Q: What surface does the nanobody cover on its target, the bacterial large ribosomal subunit protein bL21?

A: Mostly strands, with some adjoining loop, offering hydrophobic side chains alongside positively charged ones. All structures and outcomes here are computed, and none is an experimental measurement.

Q: The target sequence is: MYAILNIGGKSYKISKDSEILVDLREAKEGEKLSFNTVTLFRDEKEIIVGTPYVDKIKVDAKVVDPLVKGEKQTVFKYKSKTNYRVKTGHRQKFTLIKITDIKAAKATAAAE

The starting nanobody is: EVQLVESGGGQVETGGSLRLSCQASGSTSSVFVYAWFRQRPGKEREFVATIDTDDDDTTYGSSVKGRFTISRDNAKSTVYLQMNSLKPEDTAVYYCYALSQYGQSWGQGTQVTVSS

Predicted structure:
């Protein structure tokens, strides 16, 4: 069983207990998060594809580490008119979250 | 992003076979799932088959199970749908689908017509 979850314009293949690095967000260690932006859900019997989202699926997560720094990269900036180069150190920043539950509610449709 | 182009559609007699192809391009290494859907005349688009790129596990809609086979050639970034024992009810526009880290992508569709 797994789902594809969209967070901040990026998609992640996740299941219960998956840990993923998402773009930095304001959060505290242990903070609980909930997402409904599931684009695909699959279990052993069925696949549900969202158009764009699967409405009946909710994903719970918690923040494991609110700030994880990626590999350091050197960024050069070129200033017009002077051939000036500006060197800036940069590390992409992430928040590490753990998927704690994927709730596939079998809603009884009003017609069925 | 991922772009998809279907081919291989056409007209075939009841009981015949066709093989559809879907050429994927772009960020194909990021694709989690390829699938085929179809839209029969006057009906909503419906699920046909999936293949998971991680383990090549496959799933089929009940109306096609045992008759259709999804497969892929990773080296060619190509997904196939082998359709055997075709019935008039299989007449539809068939769509290739990919779900990647960049979201959902759909092909333009290829027409399959099964004559009695």
């Amino acid at each position: 069983m797994y789902a594809i979850l969209n967070i901040g314009g990026k998609s992640y293949k996740i299941s219960k207990d998956s840990e993923i690095l998402v773009d930095l967000r304001e959060a505290k260690e242990g903070e609980k998060l909930s997402f409904n932006t599931v684009t695909l859900f699959r279990d052993e019997k069925e696949i549900i594809v969202g158009t764009p989202y699967v409405d009946k699926i909710k994903v719970d997560a918690k923040v494991v580490d609110p700030l994880v720094k990626g590999e350091k990269q050197t960024v050069f900036k070129y200033k017009s008119k002077t051939n000036y180069r500006v060197k800036t150190g940069h590390r992409q920043k992430f928040t590490l979250i753990k998927i704690t539950d994927i709730k596939a509610a079998k809603a009884t449709a009003a017609a069925e | 992003e991922v772009q998809l182009v279907e081919s291989g559609g056409g007209q075939v007699e009841t009981g015949g076979s066709l093989r559809l192809s879907c050429q994927a391009s772009g960020s194909t290494s990021s694709v989690f799932v390829y699938a085929w859907f179809r839209q029969r005349p006057g009906k909503e688009r419906e699920f046909v088959a999936t293949i998971d790129t991680d383990d090549d596990d496959t799933t089929y809609g009940s109306s096609v199970k045992g008759r259709f086979t999804i497969s892929r050639d990773n080296a060619k970034s190509t997904v196939y749908l082998q359709m055997n024992s075709l019935k008039p009810e299989d007449t539809a526009v068939y769509y290739c689908y990919a779900l990647s880290q960049y979201g959902q992508s759909w092909g333009q569709g290829t027409q399959v017509t099964v004559s009695s």

With each chain numbered sequentially, rather than by an antibody scheme, how do they meet?

A: The binder's CDR1 and CDR3 loops cover target Ile4, Ser11 and Leu40. Its acidic CDR2 loop faces target Lys13 and Arg42, and its framework aromatics lie against target Ile47 and Val49. Each trial alters the binder and is compared with the baseline, the best design so far.

Q: What does Phe32Tyr+Ser100Ala do, in CDR1 and CDR3?

A: It is predicted to diminish binding greatly. Phe32 rests against target Ile4, Ser11, Tyr12 and Lys13, while Ser100 only grazes Ser11. With one hydroxyl added and another removed, the variant has no reliable placement, and neither substitution can be singled out.

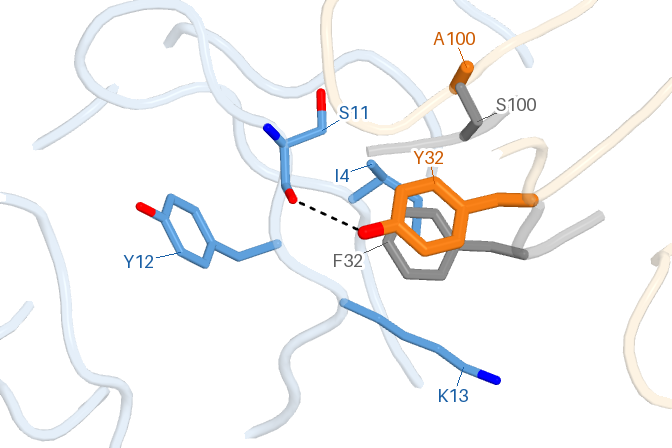
Phe32Tyr+Ser100Ala near target Ile4, Ser11, Tyr12 and Lys13, with old side chains gray, new ones orange and target residues blue. Here and below, any dashes link polar atoms that lie close in one sampled model; the text counts only contacts that most of the models share.

Q: What about Asp52Glu+Gly103Leu, in CDR2 and CDR3?

A: Predicted affinity is lower. Glu52 keeps the hydrogen bond to target Tyr2 and the salt bridge to Arg42, but loses the bridge to Lys13. Leu103 finds no lasting contact, and binder Phe32 leaves target Tyr12 and Lys13. The longer acid may fit less well, though the leucine could also be responsible.

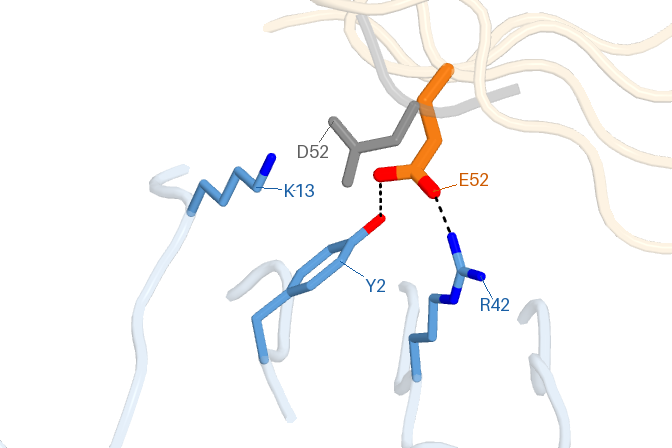
Asp52Glu beside target Tyr2, Lys13 and Arg42.

Q: And Leu99Phe alone, in CDR3?

A: This is expected to hurt badly. Leu99 nestles among target Ile4, Thr39 and Leu40, and with phenylalanine no dependable complex emerges. Both are hydrophobic, so the rigid ring is probably too bulky.

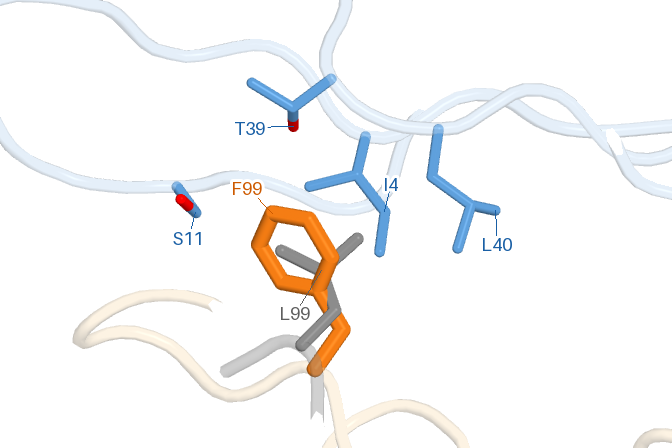
Leu99Phe among target Ile4, Ser11, Thr39 and Leu40.

Q: How does Val33Ile+Leu99Arg fare?

A: It is predicted to bind far worse, with no convincing placement. Val33, in CDR1, shares target Leu40 with Leu99. Enlarging both residues and adding a charge plausibly overloads that hydrophobic patch.

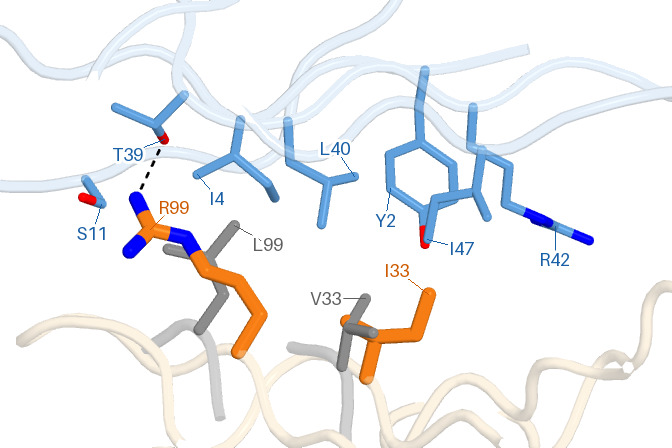
Val33Ile+Leu99Arg near target Ile4, Thr39 and Leu40.

Q: What happens with Phe32Lys+Asp52Tyr?

A: The pair is predicted to be very harmful, leaving the binding arrangement uncertain. It removes the ring lying on target Ile4 and the acid pairing with target Lys13 and Arg42. The new lysine might also be repelled by Lys13.

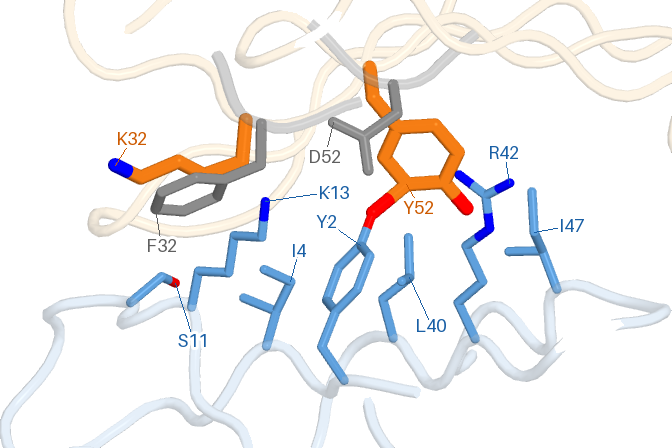
Phe32Lys+Asp52Tyr near target Ile4, Lys13 and Arg42.

Q: And Val33Thr by itself?

A: Predicted affinity is much lower, and no trustworthy pose remains. Threonine has nearly valine's shape but swaps a methyl for a hydroxyl, which suggests that target Leu40 needs a nonpolar neighbour here.

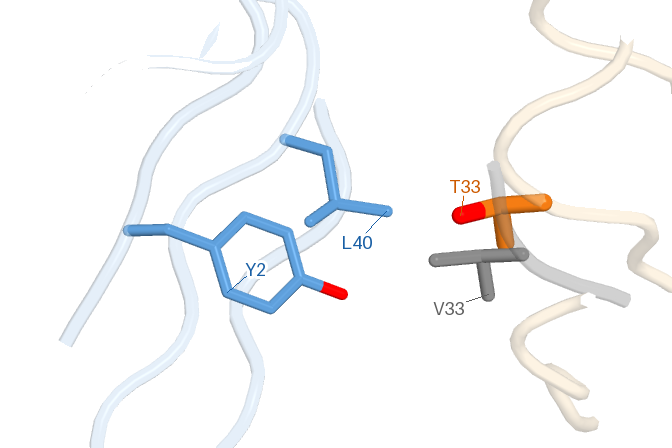
Val33Thr beside target Tyr2 and Leu40.

Q: What does Gly103Leu+Gln104Thr do in CDR3?

A: It is expected to hurt considerably. Gly103 skims target Ser11, and Gln104 hydrogen-bonds to the backbone of target Gly50. The variant cannot be placed with confidence, perhaps because threonine is too short for that bond or the loop needs glycine's flexibility.

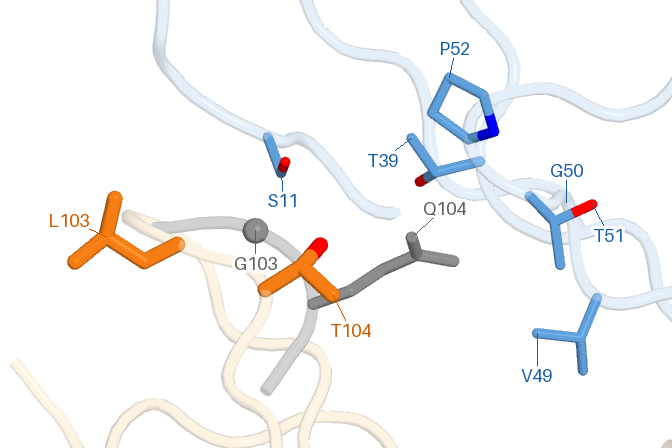
Gly103Leu+Gln104Thr near target Ser11, Val49, Gly50 and Pro52.

Q: What about Gln101Tyr, in the same loop?

A: It is predicted to boost binding and becomes the baseline. Tyr101 keeps glutamine's backbone-to-backbone hydrogen bond with target Ser11 and adds packing against Lys10 and Tyr12. An aromatic ring suits both a lysine's hydrocarbon stem and another ring, which apparently outweighs binder Asp52 losing its salt bridge to target Arg42.

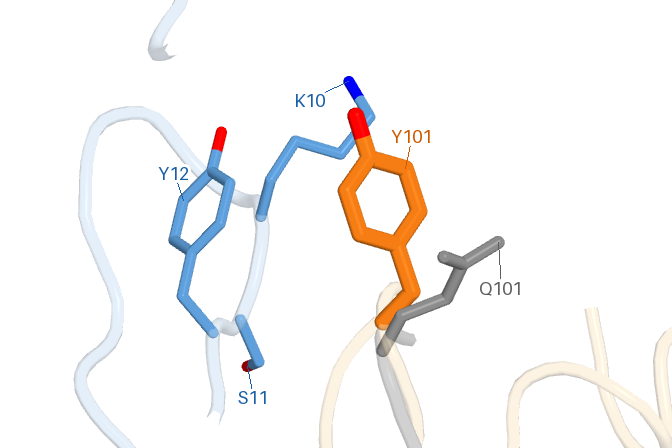
Gln101Tyr beside target Lys10, Ser11 and Tyr12.

Q: From there, how does Tyr97Asp+Tyr101Trp do?

A: It is predicted to bind much worse, without a credible pose. Tyr97, at the base of CDR3, covers target Val49, a poor partner for a charged aspartate. Tryptophan's larger ring might also fit badly against target Lys10 and Tyr12.

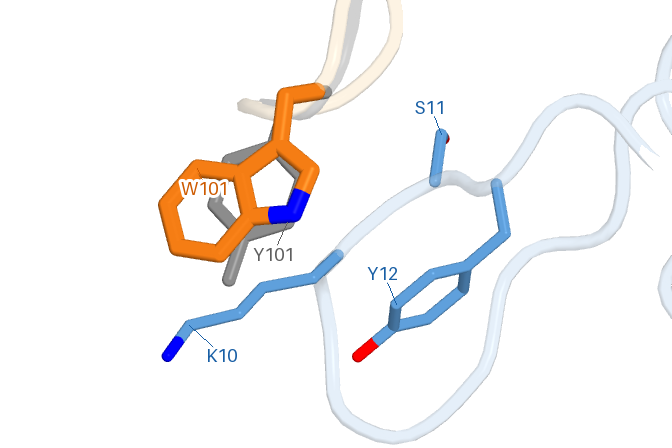
Tyr101Trp beside target Lys10, Ser11 and Tyr12.

Q: And Tyr97Val+Tyr101Arg?

A: Predicted affinity is again far lower, with the placement unresolved. Valine may not reach target Val49, and arginine brings positive charge near target Lys10. Both trials remove Tyr97, hinting that it matters, but neither isolates it.

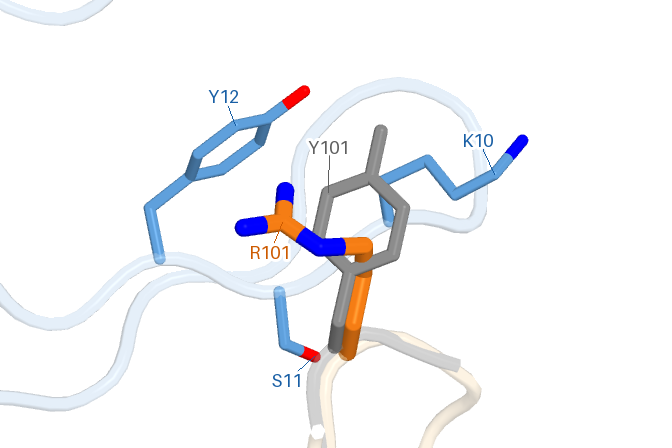
Tyr101Arg, laid onto the earlier design's pose, beside target Lys10, Ser11 and Tyr12.

Q: What comes of Phe32Pro+Asp57Ile, in CDR1 and CDR2?

A: This is predicted to be severely harmful. Pro32 holds none of the ring's contacts with target Ile4, Ser11 and Lys13. Ile57 touches target Arg42 but cannot replace aspartate's salt bridge, and binder Thr59 loses its hydrogen bond to that arginine. Both sites may contribute.

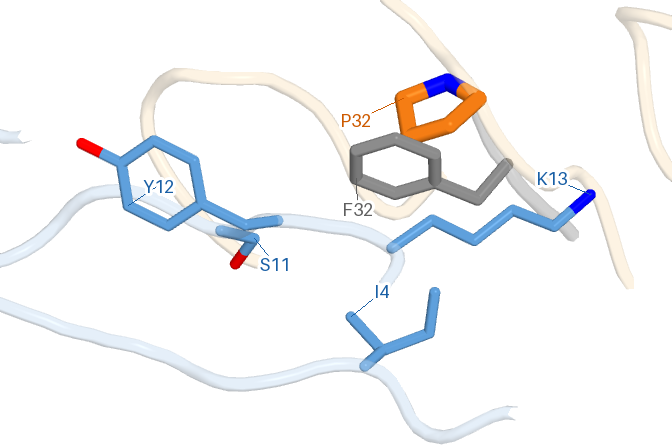
Phe32Pro near target Ile4, Ser11, Tyr12 and Lys13.

Q: What about Val33Trp+Asp57Tyr?

A: The pair is expected to hurt. Trp33 keeps target Leu40 and reaches Val49, but binder Phe37 and Tyr97 lose Val49, as if displaced. Tyr57 trades the salt bridge for packing on target Arg42 and Ile47. Binder Asp52 and Asp55 now pair with Arg42, while Thr59 lets go. New contacts evidently need not repay those lost.

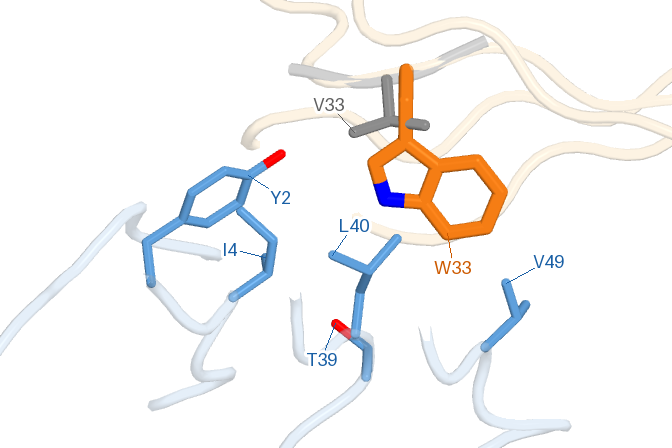
Val33Trp near target Ile4, Leu40 and Val49.

Q: And Asp54Asn+Tyr102Gln, in CDR2 and CDR3?

A: It is predicted to diminish binding. Neutral Asn54 only brushes target Lys13, where aspartate forms a salt bridge. Residue 102 hardly meets target Gly9 either way. Binder Asp52 regains target Arg42 as Thr59 loses it. The missing charge is a plausible cause, though not separately tested.

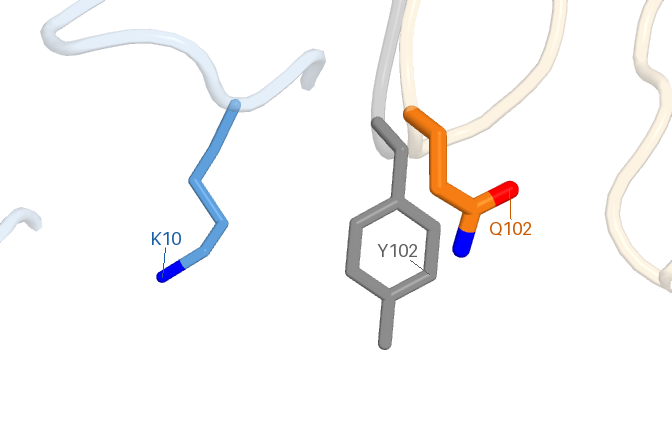
Tyr102Gln beside target Lys10.

Q: How does Ser30Thr+Asp57Glu fare, in CDR1 and CDR2?

A: Predicted affinity is much higher, and both substitutions enter the baseline. Residue 30 has no stable target contact before or after. Glu57 lies against target Arg42 instead of forming a salt bridge, while binder Asp52 and Asp55 gain bridges to it and Thr59 loses its hydrogen bond. Binder Thr50 also reaches target Val49. CDR2 may sit better, but similar shifts around Arg42 accompany Val33Trp+Asp57Tyr, so the contacts explain the gain only partly.

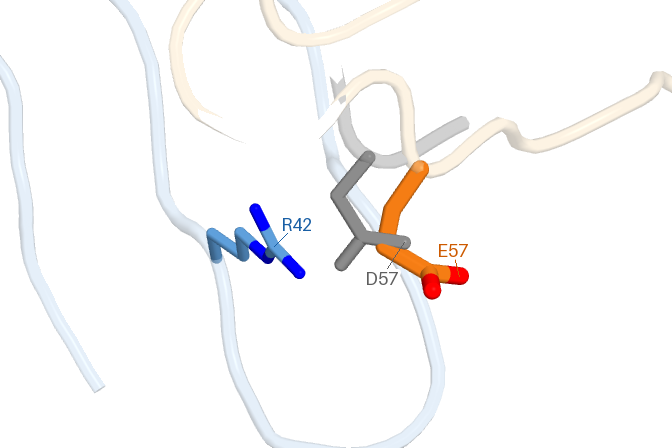
Asp57Glu beside target Arg42.

Q: What does Phe32Tyr+Thr50Val do on this baseline?

A: It is predicted to bind better, and both are carried forward. Tyr32 keeps the packing on target Ile4, Ser11 and Lys13 and adds a hydrogen bond to Ser11's backbone. Val50, in CDR2, meets target Ile47 and Val49 as threonine does, with a better hydrophobic match. Either could help. Phe32Tyr also appears in the first trial, so its companion substitution or the surrounding design seems to matter.

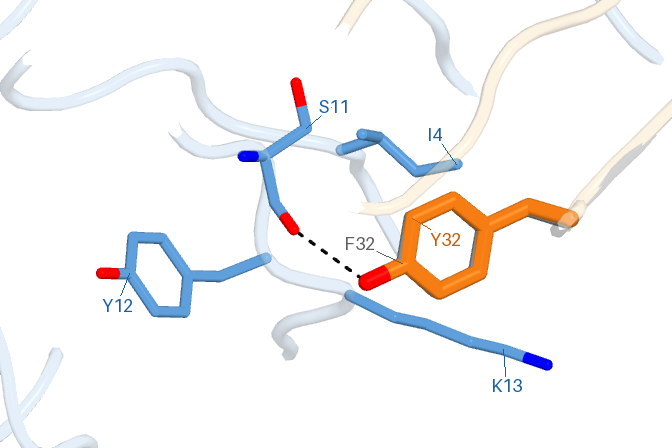
Phe32Tyr near target Ile4, Ser11, Tyr12 and Lys13.

Q: And Leu99Asn+Tyr101Gln?

A: This is predicted to be harmless, with about equal affinity, so the baseline stays. Asn99 keeps target Ile4, loses Leu40 and hydrogen-bonds to Thr39, which binder Gln104 now touches too. Gln101 retains the backbone bond to target Ser11 but gives up Lys10 and Tyr12, and binder Tyr102 also leaves Lys10. Gains may offset losses, and position 99 appears to accept polarity in a compact residue.

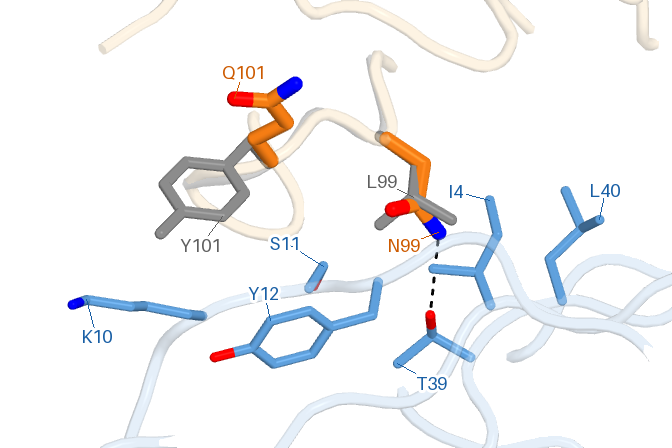
Leu99Asn+Tyr101Gln near target Ile4, Lys10, Tyr12, Thr39 and Leu40.

Q: What about Val50Lys?

A: It is expected to hurt greatly, and the model finds no secure pose. Valine lies against target Ile47 and Val49, so lysine would probably bury a long, charged side chain on hydrophobic ground, near the like charge of target Arg42.

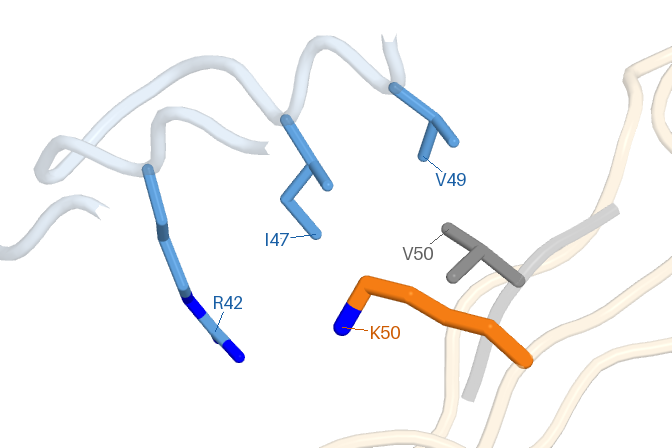
Val50Lys near target Arg42, Ile47 and Val49.

Q: How does Asp55Gly+Ser100Asn do, in CDR2 and CDR3?

A: Predicted affinity is lower. Gly55 gives up the salt bridge to target Arg42, while Asn100, like serine, scarcely reaches target Ser11. Binder Asp52 and Thr59 pick up target Ile47 and Glu46 respectively, seemingly too little compensation. The lost bridge is the likelier cause.

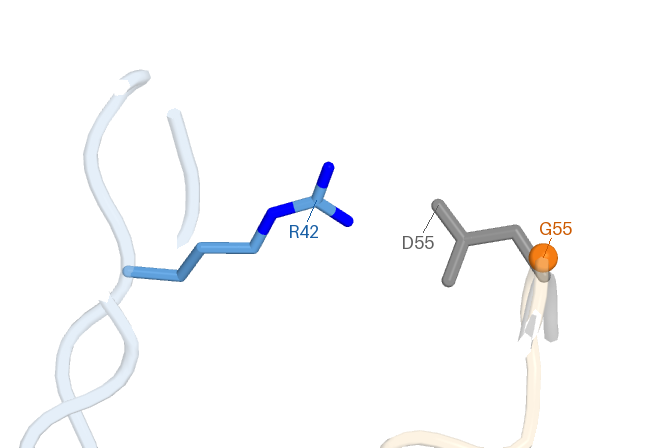
Asp55Gly beside target Arg42.

Q: And Ser100Val+Tyr101His?

A: It is predicted to bind worse. Val100 stays marginal at target Ser11. His101 keeps the backbone pairing with Ser11 and adds another hydrogen bond there, but loses target Lys10 and Tyr12. Binder Tyr32 leaves Ser11 and Tyr102 leaves Lys10, while Thr59 gains target Glu46. The lost packing probably outweighs the additions.

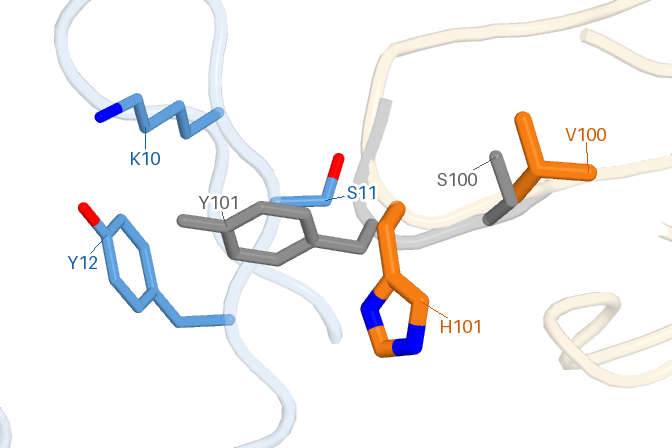
Ser100Val+Tyr101His beside target Lys10, Ser11 and Tyr12.

Q: Which design is best overall?

A: The one carrying Ser30Thr+Phe32Tyr+Thr50Val+Asp57Glu+Gln101Tyr. It is predicted to bind far better than the start, with a confidently modelled interface.

Its sequence is: EVQLVESGGGQVETGGSLRLSCQASGSTSTVYVYAWFRQRPGKEREFVAVIDTDDDETTYGSSVKGRFTISRDNAKSTVYLQMNSLKPEDTAVYYCYALSYYGQSWGQGTQVTVSS

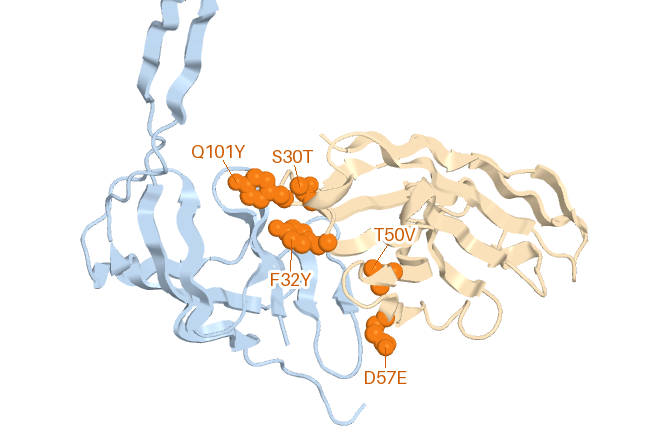
The whole final complex, with the target pale blue, the binder pale orange and side chains that differ from the start as orange spheres.

Q: What does this target want from a binder?

A: The predictions favor aromatics on both sides of target Ser11: binder Tyr32 over Ile4 and Lys13, and Tyr101 over Lys10 and Tyr12, each also hydrogen-bonding to Ser11's backbone. They favor compact side chains on the hydrophobic surface: valine at binder 33 against target Leu40, valine at 50 against Ile47 and Val49, and leucine, or possibly asparagine, at 99. Binder Phe37, Phe47 and Tyr97 complete the cover over target Val49. Around target Arg42, they favor an acidic CDR2, with Asp52 and Asp55 forming salt bridges and Glu57 packing alongside.

They disfavor a large ring at binder 99, threonine at 33 and lysine at 50. Less certainly, since those substitutions come in pairs, they argue against removing the rings at 32 and 97, stripping acids from CDR2, or replacing Gly103 with leucine.